The binder covers a patch of a host attachment protein from Alteromonadaceae, where several loops meet strand and helix. This surface mixes aromatic rings with positively charged side chains, and the binder, a 63-residue miniprotein, lays two helices against it.

Target: MIGHSYLVVANRNKAKIFELKDYASSMSEVESLENPRGKEQEQDLVTDRPGAISAPSNRVQGVDAMTGADQTAHDLNEFASRVAKKLDEKRRAGKTYHFNIIAEPQFLGALRKKIDKQTEKLVRTTVNKDLINASNEDLLKYMKEAERPV

Starting binder: SDEEIIEFILENLGLKDVRVIAVGDEYYLVVIAPGEDIEEEDIRYLSYMYGRPMYYERRPAAA

Backbone model:
């Protein structure tokens, strides 16, 4: 019975799960998750406070939304929980060697808190970078450079 | 230790009574229970990932 290894590439808005093949020489995407609140969260930072309207432009993102910061943190943690559930499912559904994670630093921290202990034991390599749009070649390069130093 | 991680991976792959021994700095020896088997692909993968040759042996059945 043959084991599988995975690479998770994520930020607060999107996550991709790849299965690694041929000793991490290639990979294929097997899951894709989007945070429907991520885009809306950034756009919905416009407050409903009447008095703040005189400030021009969307450069005032995050200005004084009554629940915006709490909602943003909640949405990040909810998305991290969904991604964590997928990783735990992959581990339980089949034979798994390792998980590798490339993610935006804040999301990586949230994700590692959400996966179960057995899944965490299988995490080999982490990279604190938002590389969601990087090519497969670059993703593999960053993962290999971050493998345990000698 | 890398031995402990490899043991956990092999247990997660379905081996119930496995021990991994680092023999010097030269290789890993994987000791499995009587009646168990290990896939050659799993041995090759783990050998590659942990940077040493990896061999297995099966413990003798109890007399």
């Amino acid at each position: 019975m043959i084991g599988h290894s995975y690479l998770v590439v994520a930020n607060r808005n999107k996550a991709k799960i790849f299965e690694l093949k041929d000793y991490a020489s290639s990979m294929s995407e097997v899951e894709s998750l989007e945070n429907p609140r991520g885009k809306e969260q950034e756009q919905d930072l416009v407050t409903d406070r009447p008095g703040a309207i005189s400030a021009p432009s969307n450069r005032v993102q995050g200005v004084d939304a009554m629940t915006g910061a709490d909602q943003t943190a909640h949405d990040l943690n909810e998305f991290a929980s969904r991604v964590a559930k997928k990783l735990d499912e992959k581990r339980r559904a089949g034979k798994t060697y390792h998980f590798n994670i490339i993610a935006e630093p804040q999301f990586l921290g949230a994700l590692r808190k959400k996966i179960d202990k057995q899944t965490e034991k299988l995490v080999r390599t982490t990279v604190n970078k938002d590389l969601i749009n990087a090519s497969n070649e670059d993703l593999l390069k960053y993962m290999k450079e971050a493998e345990r130093p000698v | 230790s890398d031995e402990e991680i490899i043991e956990f991976i092999l247990e997660n792959l379905g081996l119930k009574d496995v021990r991994v021994i680092a023999v010097g700095d030269e290789y890993y020896l994987v000791v499995i229970a009587p009646g168990e088997d290990i896939e050659e692909e799993d041995i090759r993968y783990l050998s590659y990932m942990y940077g040493r040759p990896m061999y297995y042996e099966r413990r003798p059945a109890a007399a």

The structures, and every shift in binding, come from computation rather than experiment. Each step makes swaps in the baseline, the best binder so far.

## Step 1: positions 8 and 39

We swap phenylalanine 8 to lysine and glutamate 39 to arginine. In the binder's first helix, Phe8 lies against the target's Gln118, Lys121 and Leu122, while Glu39, in a loop, hydrogen-bonds to the backbone of target Met1.

The pair is predicted to be harmful. No reliable bound structure emerges, though adding positive charge near the target's lysines may be unfavorable.

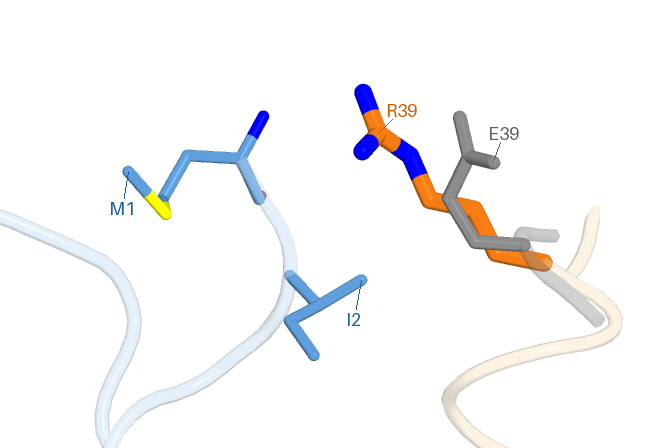
Glutamate 39 to arginine near target Met1 and Ile2, with the old side chain gray, the new one orange and target residues blue. Here and below, any dashes link polar atoms that lie close in one sampled model; some don't hold up in repeat predictions, and the text doesn't count them.

## Step 2: positions 13 and 44

The swaps are leucine 13 to valine and arginine 44 to leucine. Leu13 touches target Lys95 and Tyr97, with a backbone hydrogen bond to Lys95. Arg44, in the second helix, only grazes target Tyr23.

Computed binding hardly moves, so the baseline stays. Val13 keeps both neighbors without the hydrogen bond, and Leu44 remains peripheral. The broadly similar packing may explain the tie.

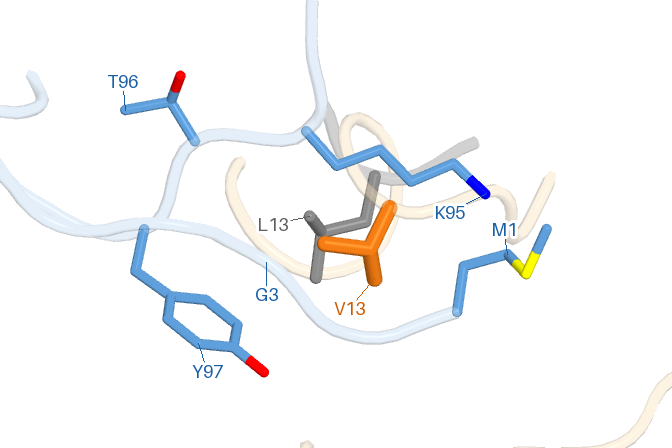
Leucine 13 to valine, with target Lys95, Thr96 and Tyr97.

## Step 3: positions 8 and 39

Phenylalanine 8 goes to tyrosine and glutamate 39 to aspartate. The old residues sit against the target's Gln118, Lys121 and Leu122, and its Met1, respectively.

Computed binding goes up, and both swaps enter the baseline. Tyr8 preserves the ring's packing and adds a hydrogen bond to the Gln118 backbone, while the shorter Asp39 loses its bond to Met1. The new hydroxyl is a plausible cause, but the swaps are not separated.

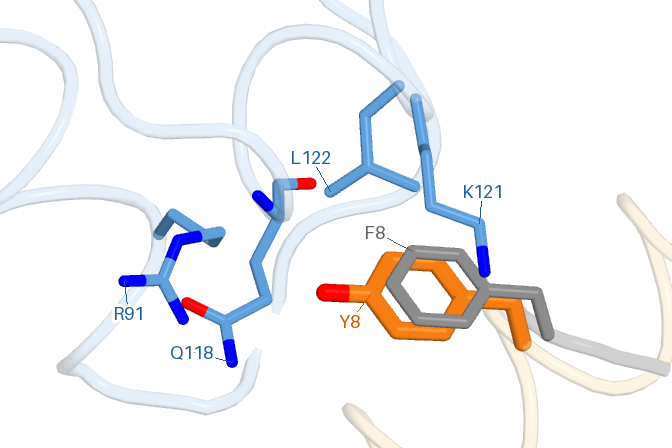
Phenylalanine 8 to tyrosine, with target Gln118, Lys121 and Leu122.

## Step 4: positions 14 and 41

Next come glycine 14 to methionine, in a loop, and glutamate 41 to methionine, in the second helix. Neither old residue has a lasting target contact.

This is predicted to be very harmful, and the binder's placement becomes uncertain. Contacts offer no explanation. Glycine permits unusual backbone angles, so replacing it may strain the loop.

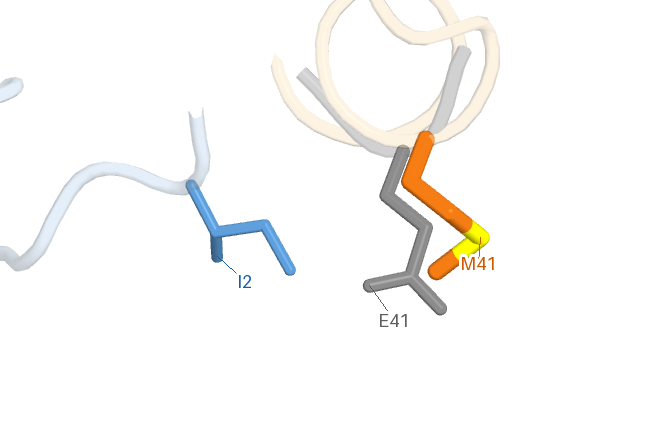
Glutamate 41 to methionine near target Ile2, with the variant overlaid on the earlier design's pose.

## Step 5: positions 5 and 13

We change isoleucine 5 to glutamate and leucine 13 to phenylalanine. Ile5 just brushes target Lys121, and Leu13 rests on target Lys95 and Tyr97.

Computed binding goes up sharply, giving a new baseline. Glu5 forms a salt bridge with target Arg148, and Phe13 spreads across Lys95, Thr96 and Tyr97. Both charge pairing and the broader nonpolar face could contribute.

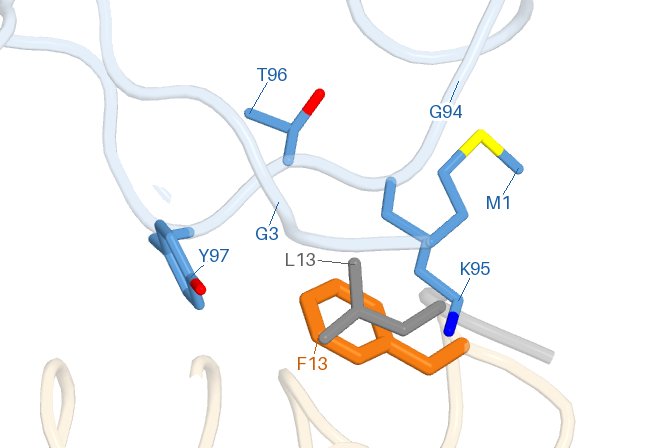
Leucine 13 to phenylalanine, with target Gly94, Lys95, Thr96 and Tyr97.

## Step 6: positions 5 and 13

Now glutamate 5 goes to alanine and phenylalanine 13 to glutamate. Glu5 pairs with target Arg148, and Phe13 covers target Lys95 through Tyr97.

A large drop in computed binding follows. Ala5 makes no stable contact, Glu13 touches only Lys95, and binder Asp2 also loses its bridge to Arg148. New contacts elsewhere apparently cannot replace the lost charge pairs and ring packing.

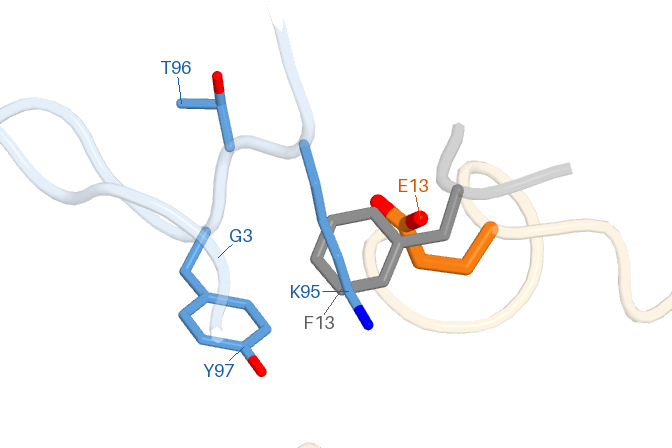
Phenylalanine 13 to glutamate, with target Lys95, Thr96 and Tyr97.

## Step 7: positions 13 and 44

Here we try phenylalanine 13 to methionine and arginine 44 to methionine. Phe13 spans target Lys95 through Tyr97, whereas Arg44 skims target Tyr23.

Together they are predicted to be strongly harmful. Met13 gains a backbone hydrogen bond to Lys95 but misses Thr96, and Met44 stays marginal. A flexible chain may fill this site less well than a flat ring, though the swap at 44 could also matter.

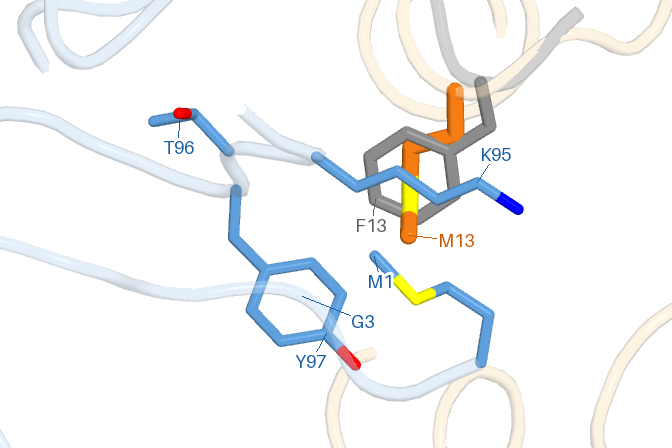
Phenylalanine 13 to methionine, with target Lys95, Thr96 and Tyr97.

## Step 8: positions 2 and 46

The swaps are aspartate 2 to glutamate and leucine 46 to valine. Asp2, in the first helix, bridges to target Arg148. Leu46, in the second, leans on target Tyr97.

Computed binding goes down steeply. Neither replacement holds a target contact. Glutamate may put the same charge in the wrong place, and valine may be too short, so even conservative swaps can disturb a fit.

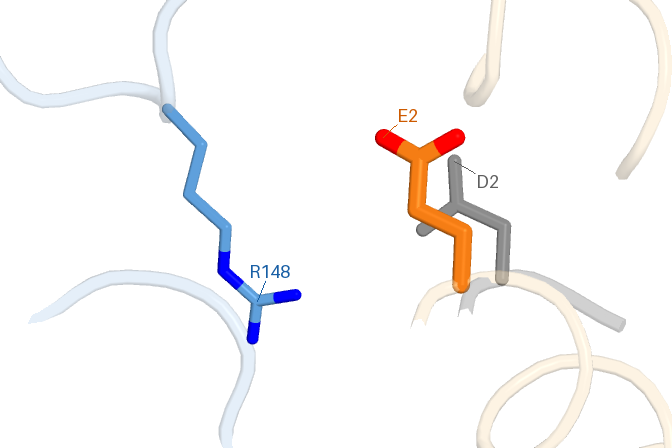
Aspartate 2 to glutamate, with target Arg148.

## Step 9: position 49

We swap methionine 49 to asparagine. Met49, in the second helix, lies against target Arg124 and hydrogen-bonds to it through the backbone.

The swap is predicted to be harmless but no better, and the baseline stands. Asn49 retains the backbone bond, adds a side-chain bond to Arg124 and touches target His98. Polar groups must shed water to pair up, which may cancel the benefit.

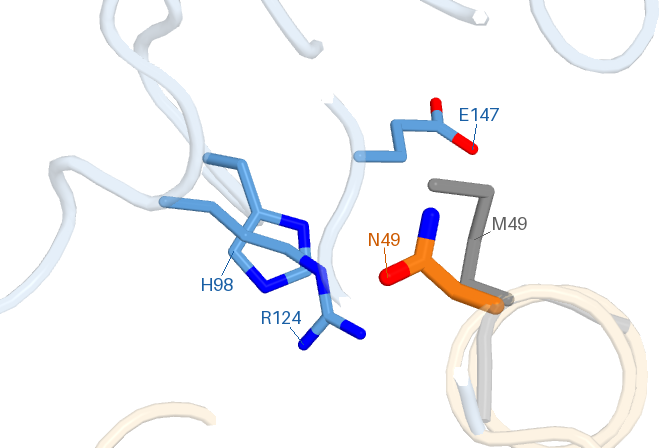
Methionine 49 to asparagine, with target His98 and Arg124.

## Step 10: positions 45 and 50

In the second helix, tyrosine 45 goes to histidine and tyrosine 50 to tryptophan. Tyr45 hydrogen-bonds to target Ser5 and contacts target Tyr23 and Tyr97. Tyr50 packs against target His98 and hydrogen-bonds to it.

Computed binding goes down. Both new rings keep the packing but lose those hydrogen bonds, suggesting that an aromatic ring alone is insufficient in at least one position.

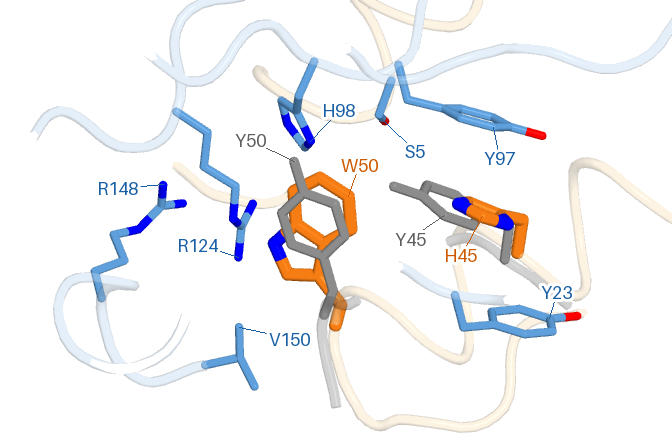
Tyrosine 45 to histidine and tyrosine 50 to tryptophan, with target Ser5, Tyr23, Tyr97 and His98.

## Step 11: positions 13 and 50

We change phenylalanine 13 to tyrosine and tyrosine 50 to alanine. Phe13 sits on target Lys95 through Tyr97, and Tyr50 engages target His98.

The combination is predicted to be severely harmful, leaving no trustworthy pose to inspect. Alanine removes both ring and hydroxyl at 50, a plausible cause, so tyrosine at 13 cannot be judged on its own.

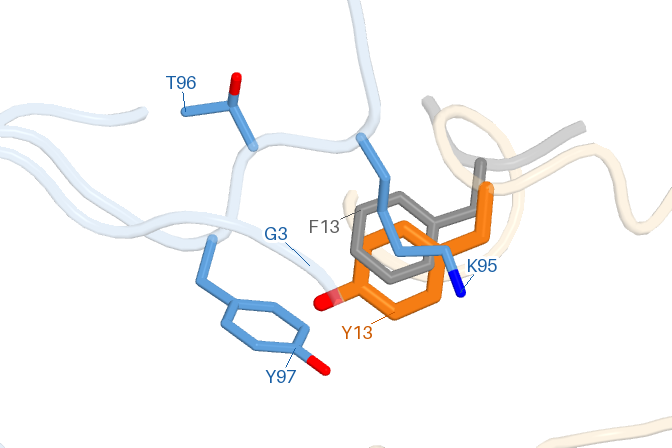
Phenylalanine 13 to tyrosine, with target Lys95, Thr96 and Tyr97.

## Step 12: positions 13 and 50

This time phenylalanine 13 goes to glutamine and tyrosine 50 to phenylalanine. The old rings face target Lys95 through Tyr97 and target His98, respectively.

Computed binding goes down a long way. Gln13 touches Lys95 and Tyr97 and bonds to the Thr96 backbone, while Phe50 meets His98 without a hydrogen bond. The new polar contact seems a poor trade for a ring and a hydroxyl.

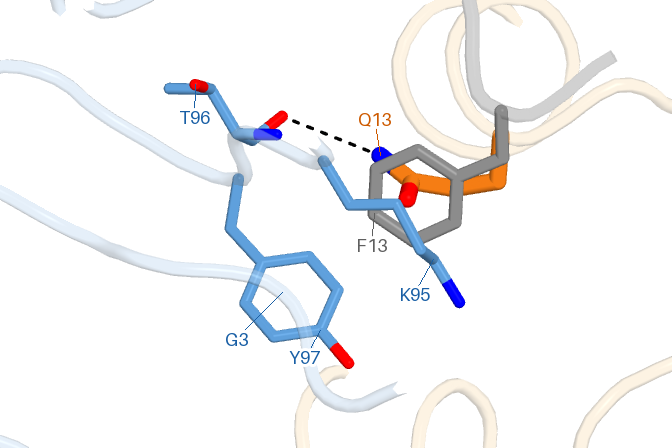
Phenylalanine 13 to glutamine, with target Lys95, Thr96 and Tyr97.

## Step 13: positions 9 and 45

The swaps are isoleucine 9 to proline and tyrosine 45 to glutamine. Ile9 nestles against target Tyr97 and His98. Tyr45 contacts target Tyr23 and Tyr97 and bonds to target Ser5.

These are predicted to be harmful. Pro9 touches Tyr97 and target Leu122, and Gln45 loses the Ser5 bond. The binder's Glu5 and Tyr8 lose their polar contacts too, perhaps because proline distorts the first helix.

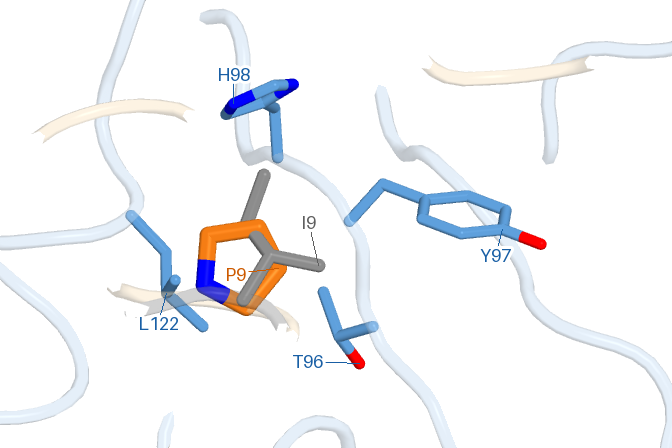
Isoleucine 9 to proline, with target Tyr97, His98 and Leu122.

## Step 14: position 49

We swap methionine 49 to alanine. Met49 meets target Arg124 through both side-chain packing and a backbone hydrogen bond.

The swap is predicted to be helpful and joins the baseline. Ala49 keeps only the backbone bond. Elsewhere, binder Asp39, Glu41 and Tyr45 gain polar contacts with target Lys95, Tyr23 and His98, respectively, while Leu46 leaves target Tyr97. A side chain smaller than methionine or asparagine may let the helix settle better.

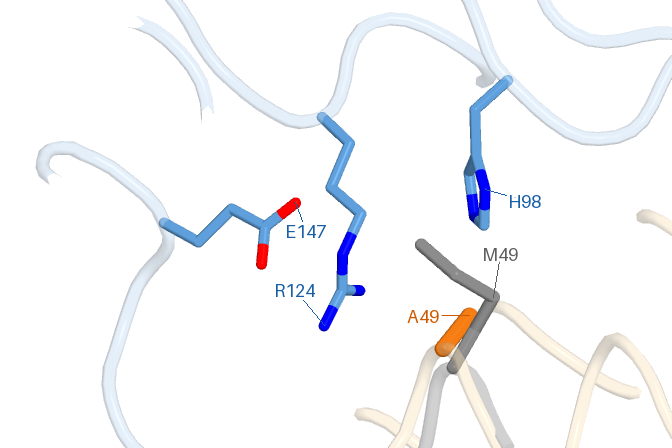
Methionine 49 to alanine, with target His98 and Arg124.

## Step 15: positions 8 and 48

Tyrosine 8 goes to threonine and tyrosine 48 to valine. Tyr8 bonds to the target's Gln118 backbone and lies on its Lys121 and Leu122. Tyr48, in the second helix, rests on target Tyr23 and bonds to its backbone.

Computed binding goes down. Thr8 reaches only Lys121, and Val48 touches Tyr23 without the bond. Shorter reach probably explains the loss, though neither swap is isolated.

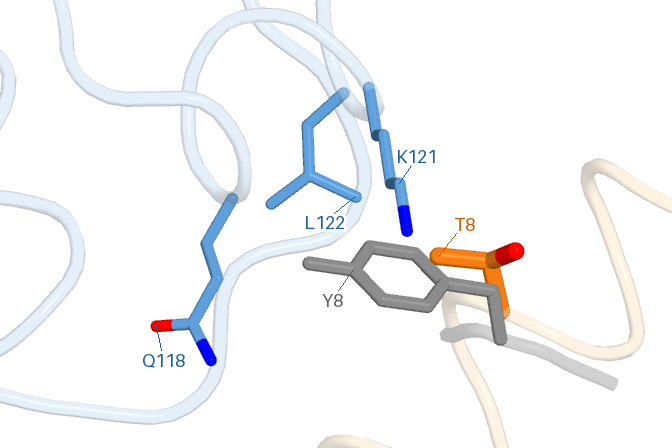
Tyrosine 8 to threonine, with target Gln118, Lys121 and Leu122.

## Step 16: position 50

We swap tyrosine 50 to phenylalanine. In this baseline, Tyr50 both packs against and hydrogen-bonds to target His98 and Arg124.

Removing the hydroxyl is predicted to be harmful. Phe50 retains only the His98 packing, and binder Asp2 and Glu5 lose their bridges to target Arg148. This single swap suggests that the hydroxyl helps organize a wider polar network.

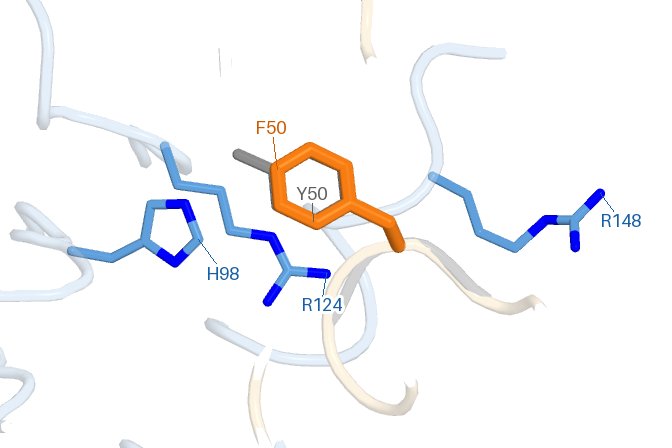
Tyrosine 50 to phenylalanine, with target His98, Arg124 and Arg148.

## Step 17: position 44

We swap arginine 44 to glutamine. Arg44 makes only glancing contact with target Tyr23.

Computed binding is essentially unchanged, and the baseline is kept. Gln44 is equally peripheral, although binder Glu41 loses its bond to Tyr23. Neither that bond nor the arginine seems essential.

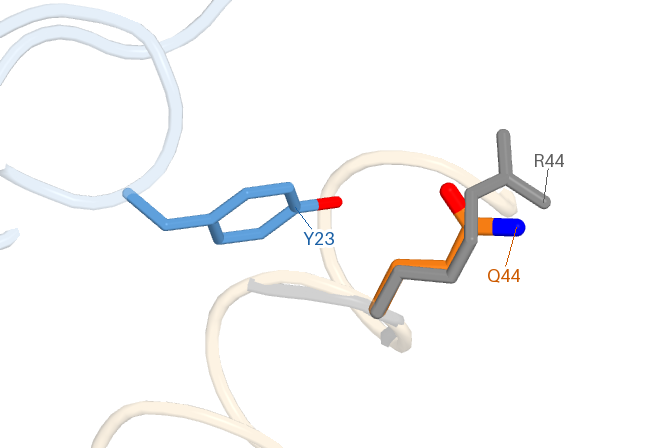
Arginine 44 to glutamine, with target Tyr23.

## Step 18: positions 13 and 50

The swaps are phenylalanine 13 to leucine and tyrosine 50 to glutamine. Phe13 covers target Lys95 through Tyr97, and Tyr50 holds target His98 and Arg124.

Computed binding goes down heavily. Leu13 misses Thr96, Gln50 has no persistent contact, and salt bridges to target Arg148 and Lys95 break. Losing both rings probably loosens the two helices' grip.

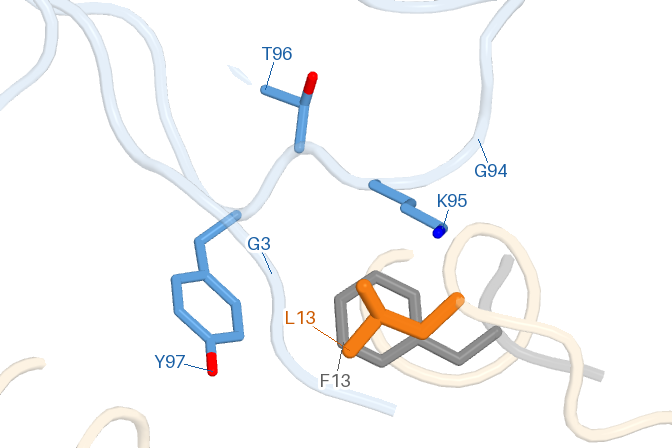
Phenylalanine 13 to leucine, with target Lys95, Thr96 and Tyr97.

## What the target wants

The best design comes from step 14 and carries Glu5, Tyr8, Phe13, Asp39 and Ala49. Its interface is modelled with confidence, and its predicted binding is far better than at the start.

Final binder: SDEEEIEYILENFGLKDVRVIAVGDEYYLVVIAPGEDIDEEDIRYLSYAYGRPMYYERRPAAA

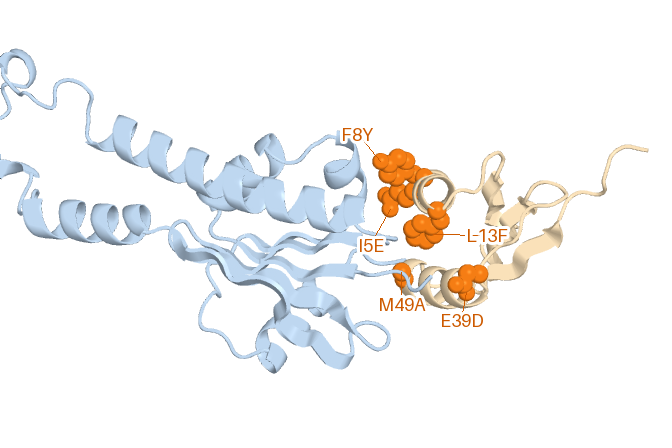
The final complex, with the target pale blue, the binder pale orange and side chains changed from the start as orange spheres.

The predictions favor acidic side chains facing the target's positive charges: binder Asp2 and Glu5 at Arg148, Glu5 also at Arg124, and Asp39 and Asp42 at Lys95. They favor nonpolar packing around target Tyr97, from Ile9 and the ring of Phe13. Binder tyrosines supply packing and hydrogen bonds together, with Tyr8 at the target's Gln118 helix, Tyr45 among Ser5, Tyr23, Tyr97 and His98, Tyr48 at Tyr23, and Tyr50 at His98 and Arg124. Position 49 does best with alanine, while 44 accepts glutamine.

The clearest change to avoid is removing the hydroxyl of Tyr50. Paired swaps also argue, less directly, against replacing Phe13 or Gly14, shrinking the other interface tyrosines, putting proline at 9 or positive charge at 8 and 39, and lengthening Asp2 while shortening Leu46.